# Substitutions in a minibinder against a NifU C-terminal domain protein

A methionine on one of the target's helices lies at the heart of this binding site, its flexible, nonpolar side chain surrounded by binder residues. The target is a NIF system FeS cluster assembly NifU C-terminal domain-containing protein, and the binder is a helical minibinder of 90 residues. All structures and binding outcomes here come from computation, and none has been measured.

Target sequence: MRERIEEVLEEIRPALAMHGGDIAFVGCDEATGVVKVRLQGACKGCPMSAITLKMGVEMALTDAVAGVTEVVAVEDEGA

Starting binder: SNFSKKELKQLRKDLEKQLDKLLKKNRKRIAKVLKAKGKKGKVKATLKRMKRVFLRTFKREPDKFGDVVEEGYSPKDIVQKYIDAQMPFV

Computed backbone of the complex, before any changes:
């Protein structure tokens, strides 16, 4: 599952870059299908960009990776 | 955000109303994008997924949508910007 998730994230990385964003894989729970990611880049300071890019990542992963049910954006502890 | 539970419930209703309207209004646009990506037969499923992902995200993080409204975005603006931003990802 992780390898497939990382393949899909690489495929969408150019689309994220078009919006000034990037993404890091944090982890996944194969039992629940929850994928944790960290959004990076210029979109972090814009609430509208942040939520729409996170939703775009969820759109891509739930479509392309069997067993993925949702995507959660995580932040650093100081966030 | 400083939205109360009641205000967030109303915001969800307003957002869902705009989702229904704007996804329908943008159906042909979305179909053209999908055709260009070789996904011509997936229009209906994509519209359903866009609505599902949006509403699920609101359920998990309603305060972030409240923050966007406090910056001056209407429910219509939020949904339209969401649709515009999803074209690379559909």
């Amino acid at each position: 599952m992780r390898e497939r998730i990382e393949e899909v994230l690489e495929e969408i990385r150019p689309a994220l870059a078009m919006h000034g964003g990037d993404i890091a894989f944090v982890g996944c729970d194969e039992a629940t299908g929850v994928v944790k990611v960290r959004l990076q880049g210029a979109c972090k300071g814009c609430p509208m960009s942040a939520i729409t890019l996170k939703m775009g990542v969820e759109m891509a992963l739930t479509d392309a990776v069997a067993g993925v049910t949702e995507v959660v954006a995580v932040e650093d502890e100081g966030a | 955000s400083n939205f109360s539970k009641k205000e967030l419930k109303q915001l969800r209703k307003d957002l869902e109303k705009q989702l229904d309207k704007l996804l329908k209004k943008n159906r042909k646009r979305i179909a053209k994008v999908l055709k260009a990506k070789g996904k011509k037969g997936k229009v209906k499923a994509t519209l359903k997924r866009m609505k599902r992902v949006f509403l699920r995200t609101f359920k998990r993080e309603p305060d972030k949508f409240g923050d966007v409204v406090e910056e001056g975005y209407s429910p219509k603006d939020i949904v339209q910007k969401y649709i515009d931003a999803q074209m690379p990802f559909v």

That methionine is target M55, which initially meets binder V53, F54, T57, F65 and Y82. Around it, the target offers nonpolar surface at P47, M48, I51 and M59, a patch formed by I12, A15, L16 and H19, and the acidic residues E58, D63, E70 and E75. Substitutions are always in the binder, and each variant is built from, and compared with, the best design so far.

Variant 1. A85S adds a hydroxyl to a helix 4 alanine that only grazes target H19 and T52. The variant ranks higher, and A85S is carried forward. S85 rests against target T52 and makes a backbone hydrogen bond with H19, while binder F89 trades target L53 for H19. The small polar residue probably helps seat this end of the helix.

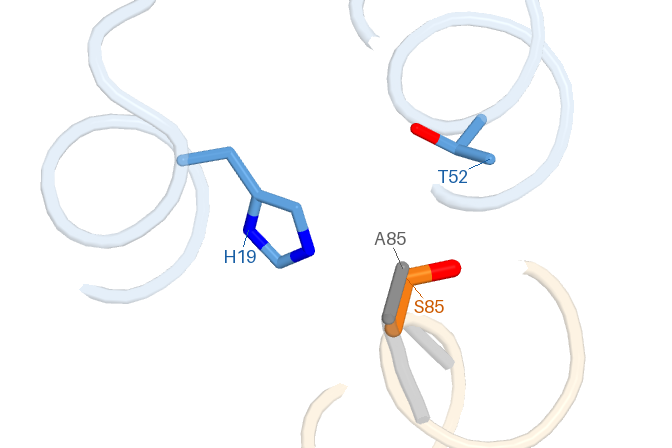
A85S is shown beside target H19 and T52, with the old side chain gray, the new one orange and target residues blue. Each close-up shows one of several predicted models, with close polar atoms joined by dashes; the text counts only contacts that most of the models share.

Variant 2. K39R+E61D+S85D changes a loop lysine paired with target D63, a loop glutamate at the fringe of target A73, and the serine beside target H19 and T52. The combination underperforms in silico. R39 keeps the salt bridge, D61 has no lasting contact, and D85 hydrogen-bonds to target T52 instead of H19. These contacts do not single out a cause.

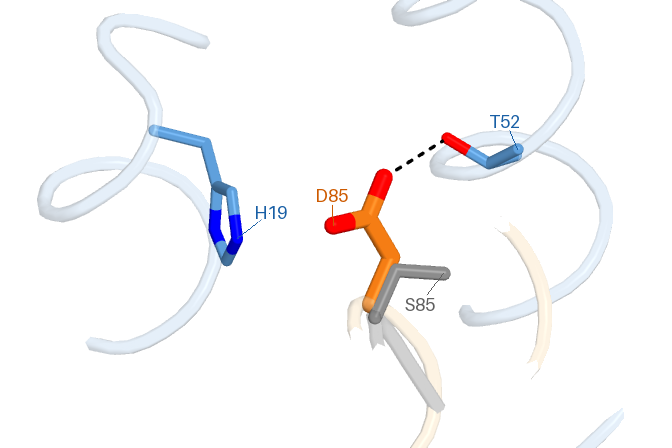
S85D is shown with target H19 and T52.

Variant 3. R49E+R56E+I78V reverses two helix 2 charges, which pair with target D63 and E58 respectively, and shortens a helix 4 residue lying against target M48. By the model, this variant is less likely to bind. E49 hydrogen-bonds to target T62 and V78 still reaches target M48, but E56 disengages and both salt bridges disappear. Facing an acidic surface with more acid is the likely problem, although no substitution is isolated.

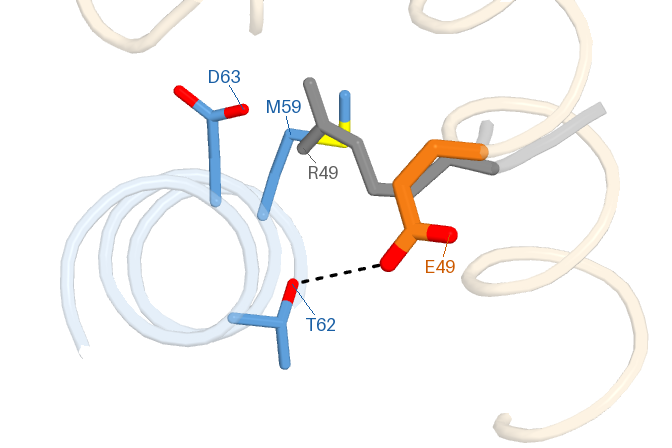
R49E appears with target M59, T62 and D63.

Variant 4. E61V+D63E+P88D alters the loop glutamate near target A73, the binder's own D63, which has no target partner, and a helix 4 proline that brushes target A15. It outperforms the best design so far in silico, and all three substitutions are kept. V61 and E63 make no stable contact, while D88 hydrogen-bonds to target H19. A carboxylate is a good partner for histidine, so this bond plausibly helps, though the other changes may contribute.

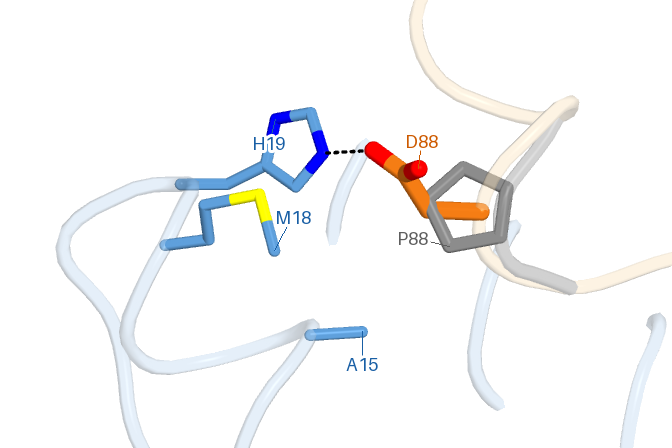
P88D is drawn with target A15, M18 and H19.

Variant 5. F3M+F58Y+E71D replaces two phenylalanines that do not engage the target and shortens a helix 3 glutamate resting on target P47. The ranking hardly moves, and the variant is not kept. M3 and Y58 remain outside the interface, and D71 only skims target P47, suggesting that this contact matters little.

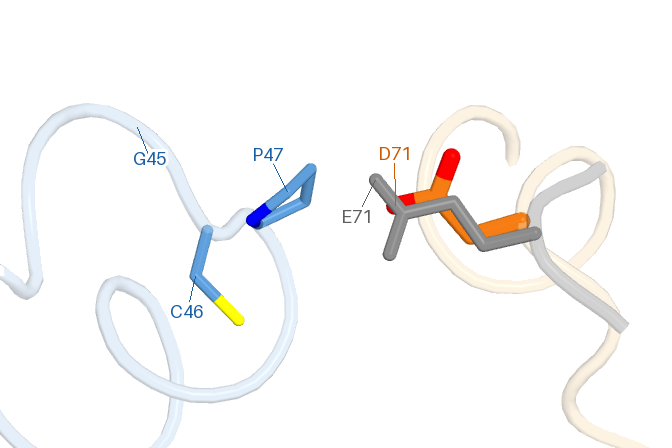
E71D is shown near target G45, C46 and P47.

Variant 6. V68F puts an aromatic ring in place of a helix 3 valine that sits against target P47 and M48. The substitution is predicted to be harmful. F68 additionally reaches target I51, but binder D67 loses target P47, and binder T57 no longer lies against target K54. The rigid ring may be too bulky, displacing its neighbors as it makes room.

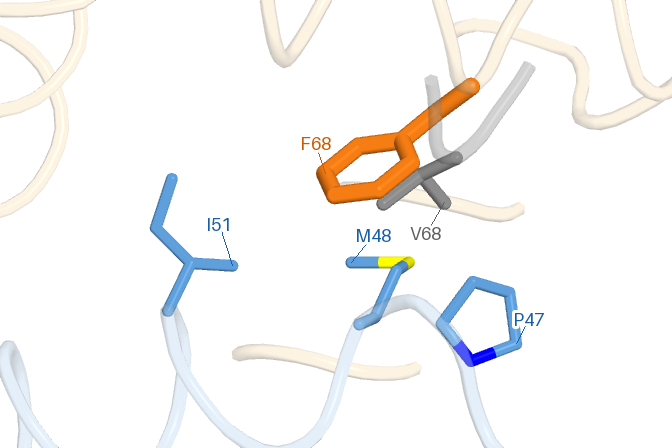
V68F appears with target P47, M48 and I51.

Variant 7. I78W enlarges the helix 4 isoleucine that touches target M48. This variant ranks lower. W78 retains target M48 and adds I51, so lost contacts cannot explain the result. Tryptophan may simply fit poorly in a space suited to a smaller aliphatic side chain.

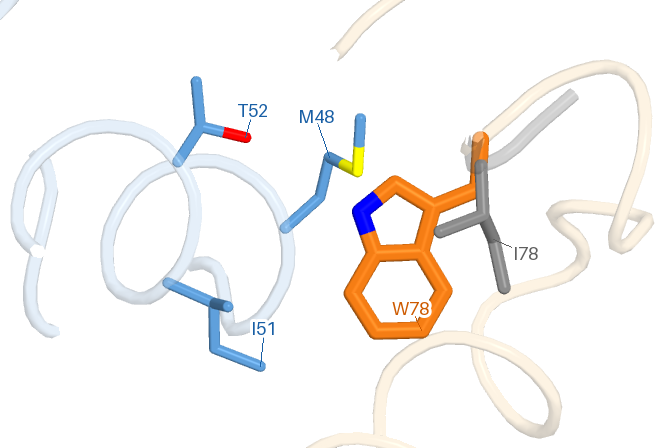
I78W is drawn with target M48, I51 and T52.

Variant 8. F58Y+E71D+Q80M combines changes at noncontacting positions in helices 2 and 4 with shortening of the glutamate on target P47. The set is predicted to be harmless but brings no gain, so it is left behind. Y58 and M80 find no target partner and D71 loosens its contact, which probably leaves the important interactions intact.

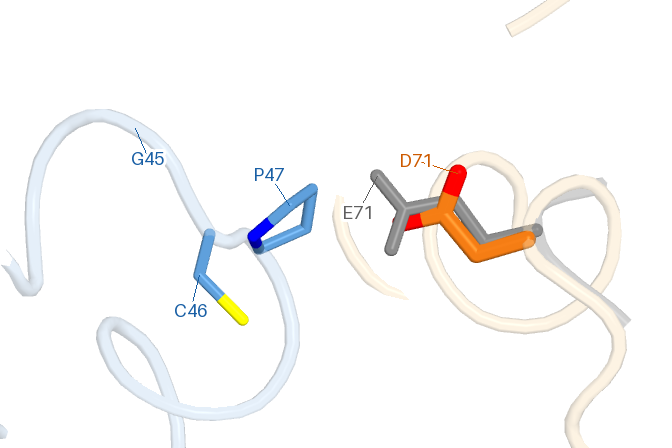
Target G45, C46 and P47 are shown beside E71D.

Variant 9. V53I+R60K+I78Y changes a helix 2 valine nestled among target M55, E58 and M59, an arginine paired with target E70, and the isoleucine on target M48. In silico, it underperforms. Each new residue keeps those partners, though binder T57 loses its packing against target K54. Extra bulk at 53 or 78 could be responsible, but the contacts leave the cause open.

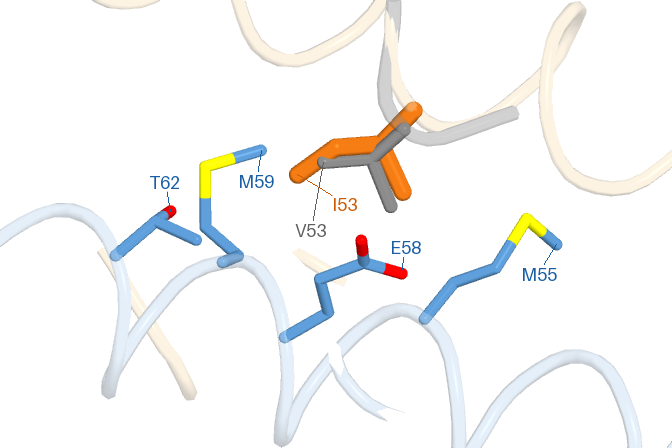
V53I is shown with target M55, E58, M59 and T62.

Variant 10. R56H+E71P+K81R replaces the arginine that engages target E58, E70 and the T69 backbone, the glutamate on target P47, and a helix 4 lysine on target M48. The variant ranks far lower. H56 retains only target E70, P71 and R81 make no lasting contact, and binder Y73 and I78 both lose target M48. Proline may distort helix 3 and the residues that follow it, compounding the loss of the arginine's salt bridge and hydrogen bond.

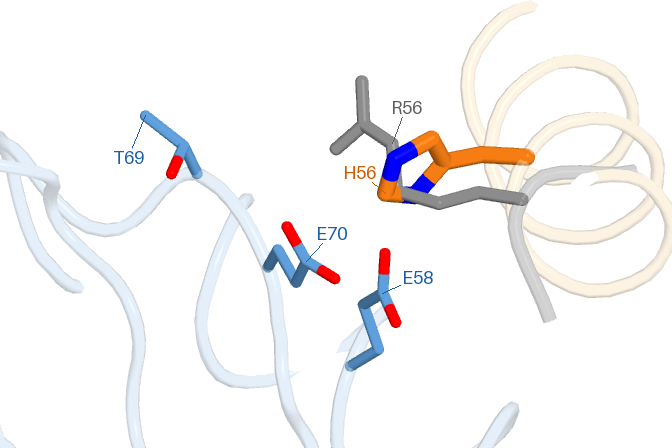
R56H appears with target E58, T69 and E70.

Variant 11. E71D alone removes a methylene from the glutamate lying against target P47. By the model, binding is about as likely as before, and E71 stays. D71 makes only glancing contact with the proline, so close packing here appears dispensable.

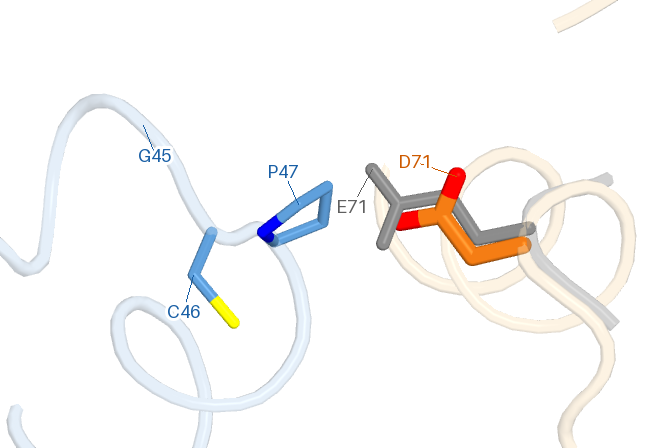
E71D is drawn alongside target G45, C46 and P47.

Variant 12. K42N+V53N+Y82A changes a loop lysine that grazes target D63, the valine among target M55, E58 and M59, and a helix 4 tyrosine on target M55. Together they are predicted to be harmful. N42 has no partner, N53 loses both methionines, and although A82 still touches target M55, binder Q86 loses its hydrogen bonds to the backbone of target T52 and G56. A polar amide and a small alanine probably cover this nonpolar center poorly.

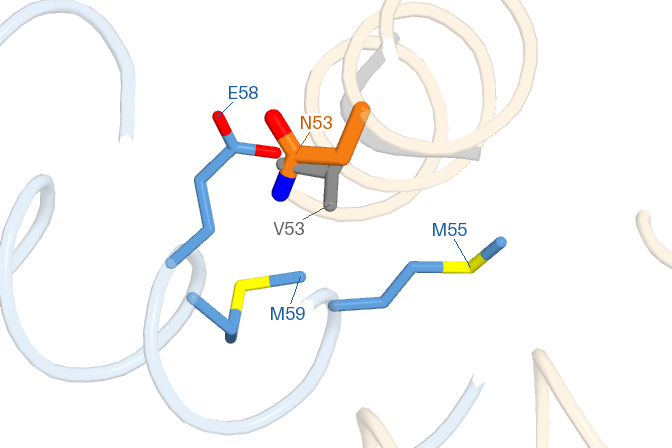
V53N is shown with target M55, E58 and M59.

Variant 13. K64F+Y82H+V90K replaces a helix 3 lysine that lies along target I51 and pairs with E75, the tyrosine on target M55, and the terminal valine near target M59. The result is less likely to bind, by the model. F64 meets target A50 and I51 but cannot form the salt bridge, H82 keeps target M55, and K90 is free. Binder Q86 again loses its backbone bonds, hinting that Y82 helps position it, though the missing charge pair may also matter.

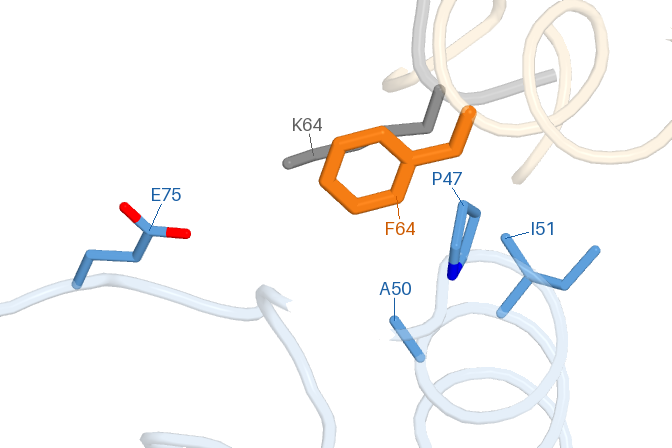
K64F appears with target P47, A50, I51 and E75.

Variant 14. F58Y alone adds a hydroxyl to a helix 2 ring with no regular target contact. It ranks about level and is not adopted. Y58 also stays clear of the target, and the binder's fold apparently accommodates either ring.

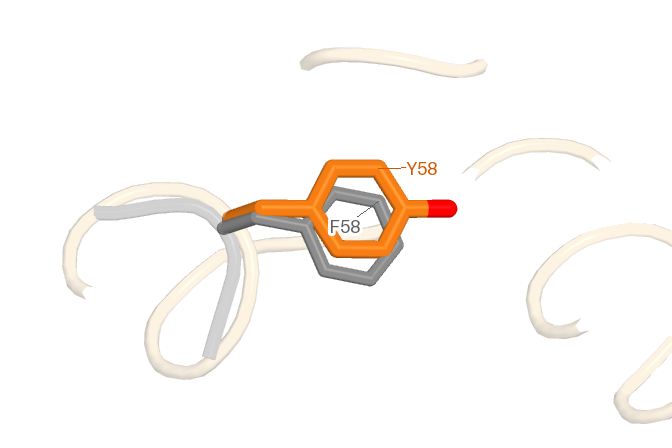
F58Y is shown with no target residue close enough to draw.

Variant 15. D77E lengthens a helix 4 aspartate that has no target partner. The change is predicted to be harmless, with no advantage, so D77 remains. E77 keeps the charge and gains no contact, which likely explains the unchanged ranking.

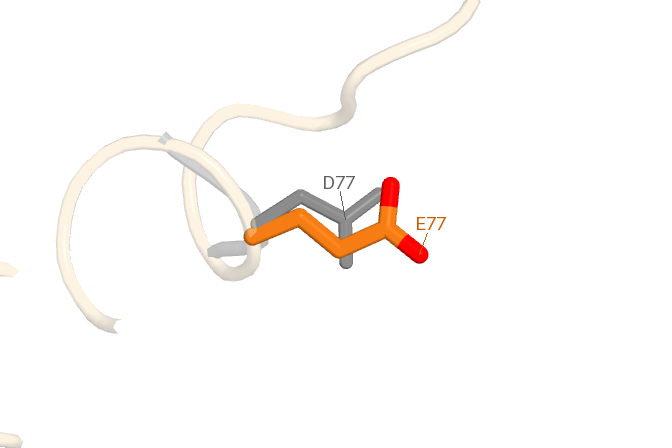
D77E appears alone, as no target residue is near enough to draw.

Variant 16. S85D, now by itself, replaces a serine that only lightly touches target H19 and T52 in the best design so far. The two perform alike in silico, and serine is retained. D85 contacts both residues and hydrogen-bonds to T52, while binder F89 shifts from target H19 to L53. These changes may offset each other. The result points toward the other substitutions in variant 2, although the background design has changed since then.

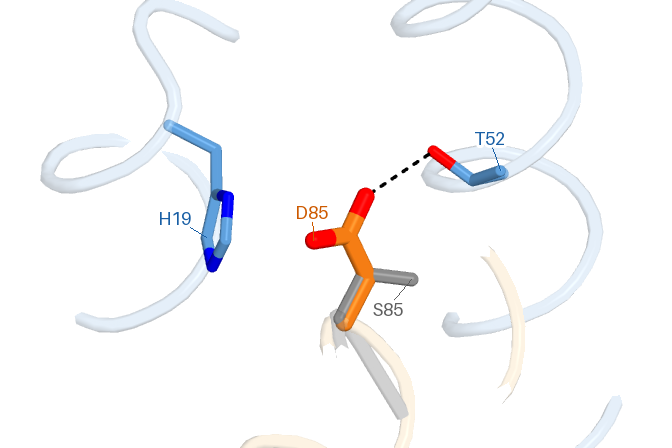
Target H19 and T52 are drawn beside S85D.

Variant 17. R49L+D67L+F89Y changes the arginine on target M59 and D63, a helix 3 aspartate on target P47, and the helix 4 phenylalanine set among target I12, A15, L16, H19 and G56. By the model, this variant is far less likely to bind. The binder cannot be placed reliably, so its new contacts are unknown. Removing a salt bridge and bringing a hydroxyl to a largely nonpolar patch are both possible causes.

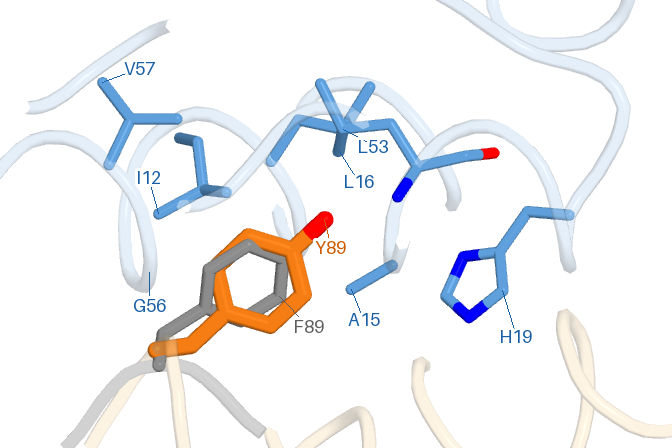
F89Y is shown with target residues including I12, A15, L16, H19 and G56.

Variant 18. V68I adds a carbon to the valine against target P47 and M48. The ranking is essentially unchanged, and valine stays. Like F68, I68 reaches target I51 while binder D67 loses target P47, but this time binder T57 stays against target K54. The position seems to accept a modest aliphatic extension more readily than a ring.

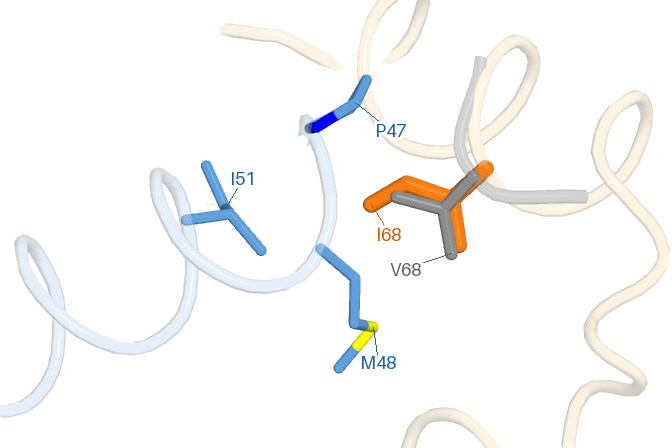
V68I is drawn with target P47, M48 and I51.

Variant 19. T57D+Y82I+F89Y replaces a helix 2 threonine that hydrogen-bonds to target K54 and touches M55, the tyrosine on target M55, and the phenylalanine in the patch around target L16. It underperforms by a wide margin in silico. D57 forms a salt bridge with target K54 but sits close to the like charge of E58. I82 spreads across target M48, I51 and M55, Y89 keeps the ring's contacts, and binder Q86 loses its backbone bonds. Repulsion, lost hydrogen bonds and a poorly solvated hydroxyl could each contribute.

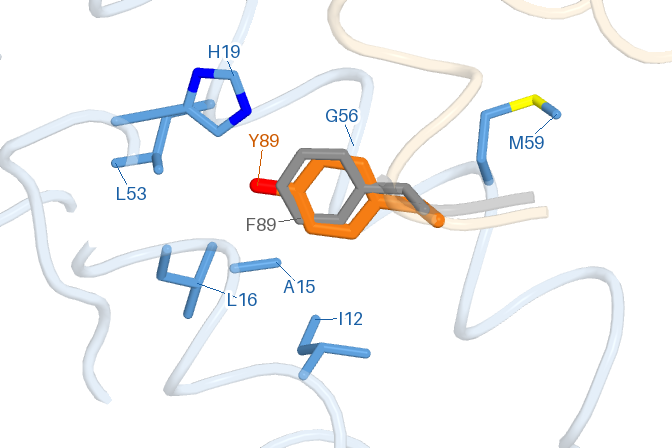
F89Y appears with target residues including I12, A15, L16, H19 and M59.

The best design overall is variant 4, which carries E61V+D63E+A85S+P88D. It ranks far higher than the starting binder, and its interface is predicted with confidence.

Final binder: SNFSKKELKQLRKDLEKQLDKLLKKNRKRIAKVLKAKGKKGKVKATLKRMKRVFLRTFKRVPEKFGDVVEEGYSPKDIVQKYIDSQMDFV

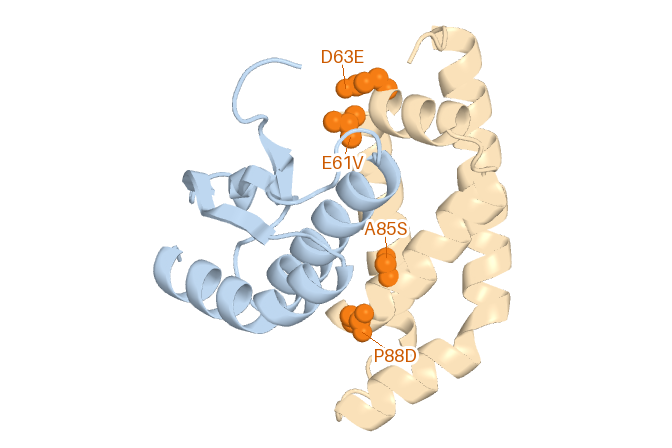
The final complex is shown with the target pale blue, the binder pale orange and the side chains that differ from the start as orange spheres.

The predictions favor a binder that covers the target's methionines with closely fitting, largely nonpolar side chains. Binder M50, V53, F54 and Y82 cover target M55 and M59, while binder V68 and I78 meet target M48. Position 68 accepts valine or isoleucine, but phenylalanine there and tryptophan at 78 each rank lower despite touching more of the target. Binder F89 occupies the patch around target L16, and both variants with tyrosine there rank far lower, though each has other changes too.

Around this center, the predictions favor positive residues at binder 39, 49, 56, 60 and 64, facing target D63, E58, E70 and E75, and a neutral threonine at binder 57. On helix 4, they favor S85 and D88 near target H19, with Q86 bonded to the target backbone. Much of this evidence comes from combined substitutions, so it supports the pattern more firmly than any single choice. The changes to avoid, by the model, are removing or reversing those positive charges, putting polar groups on the nonpolar patches, replacing Y82 with a smaller residue, introducing proline into helix 3, and crowding target M48 with large rings.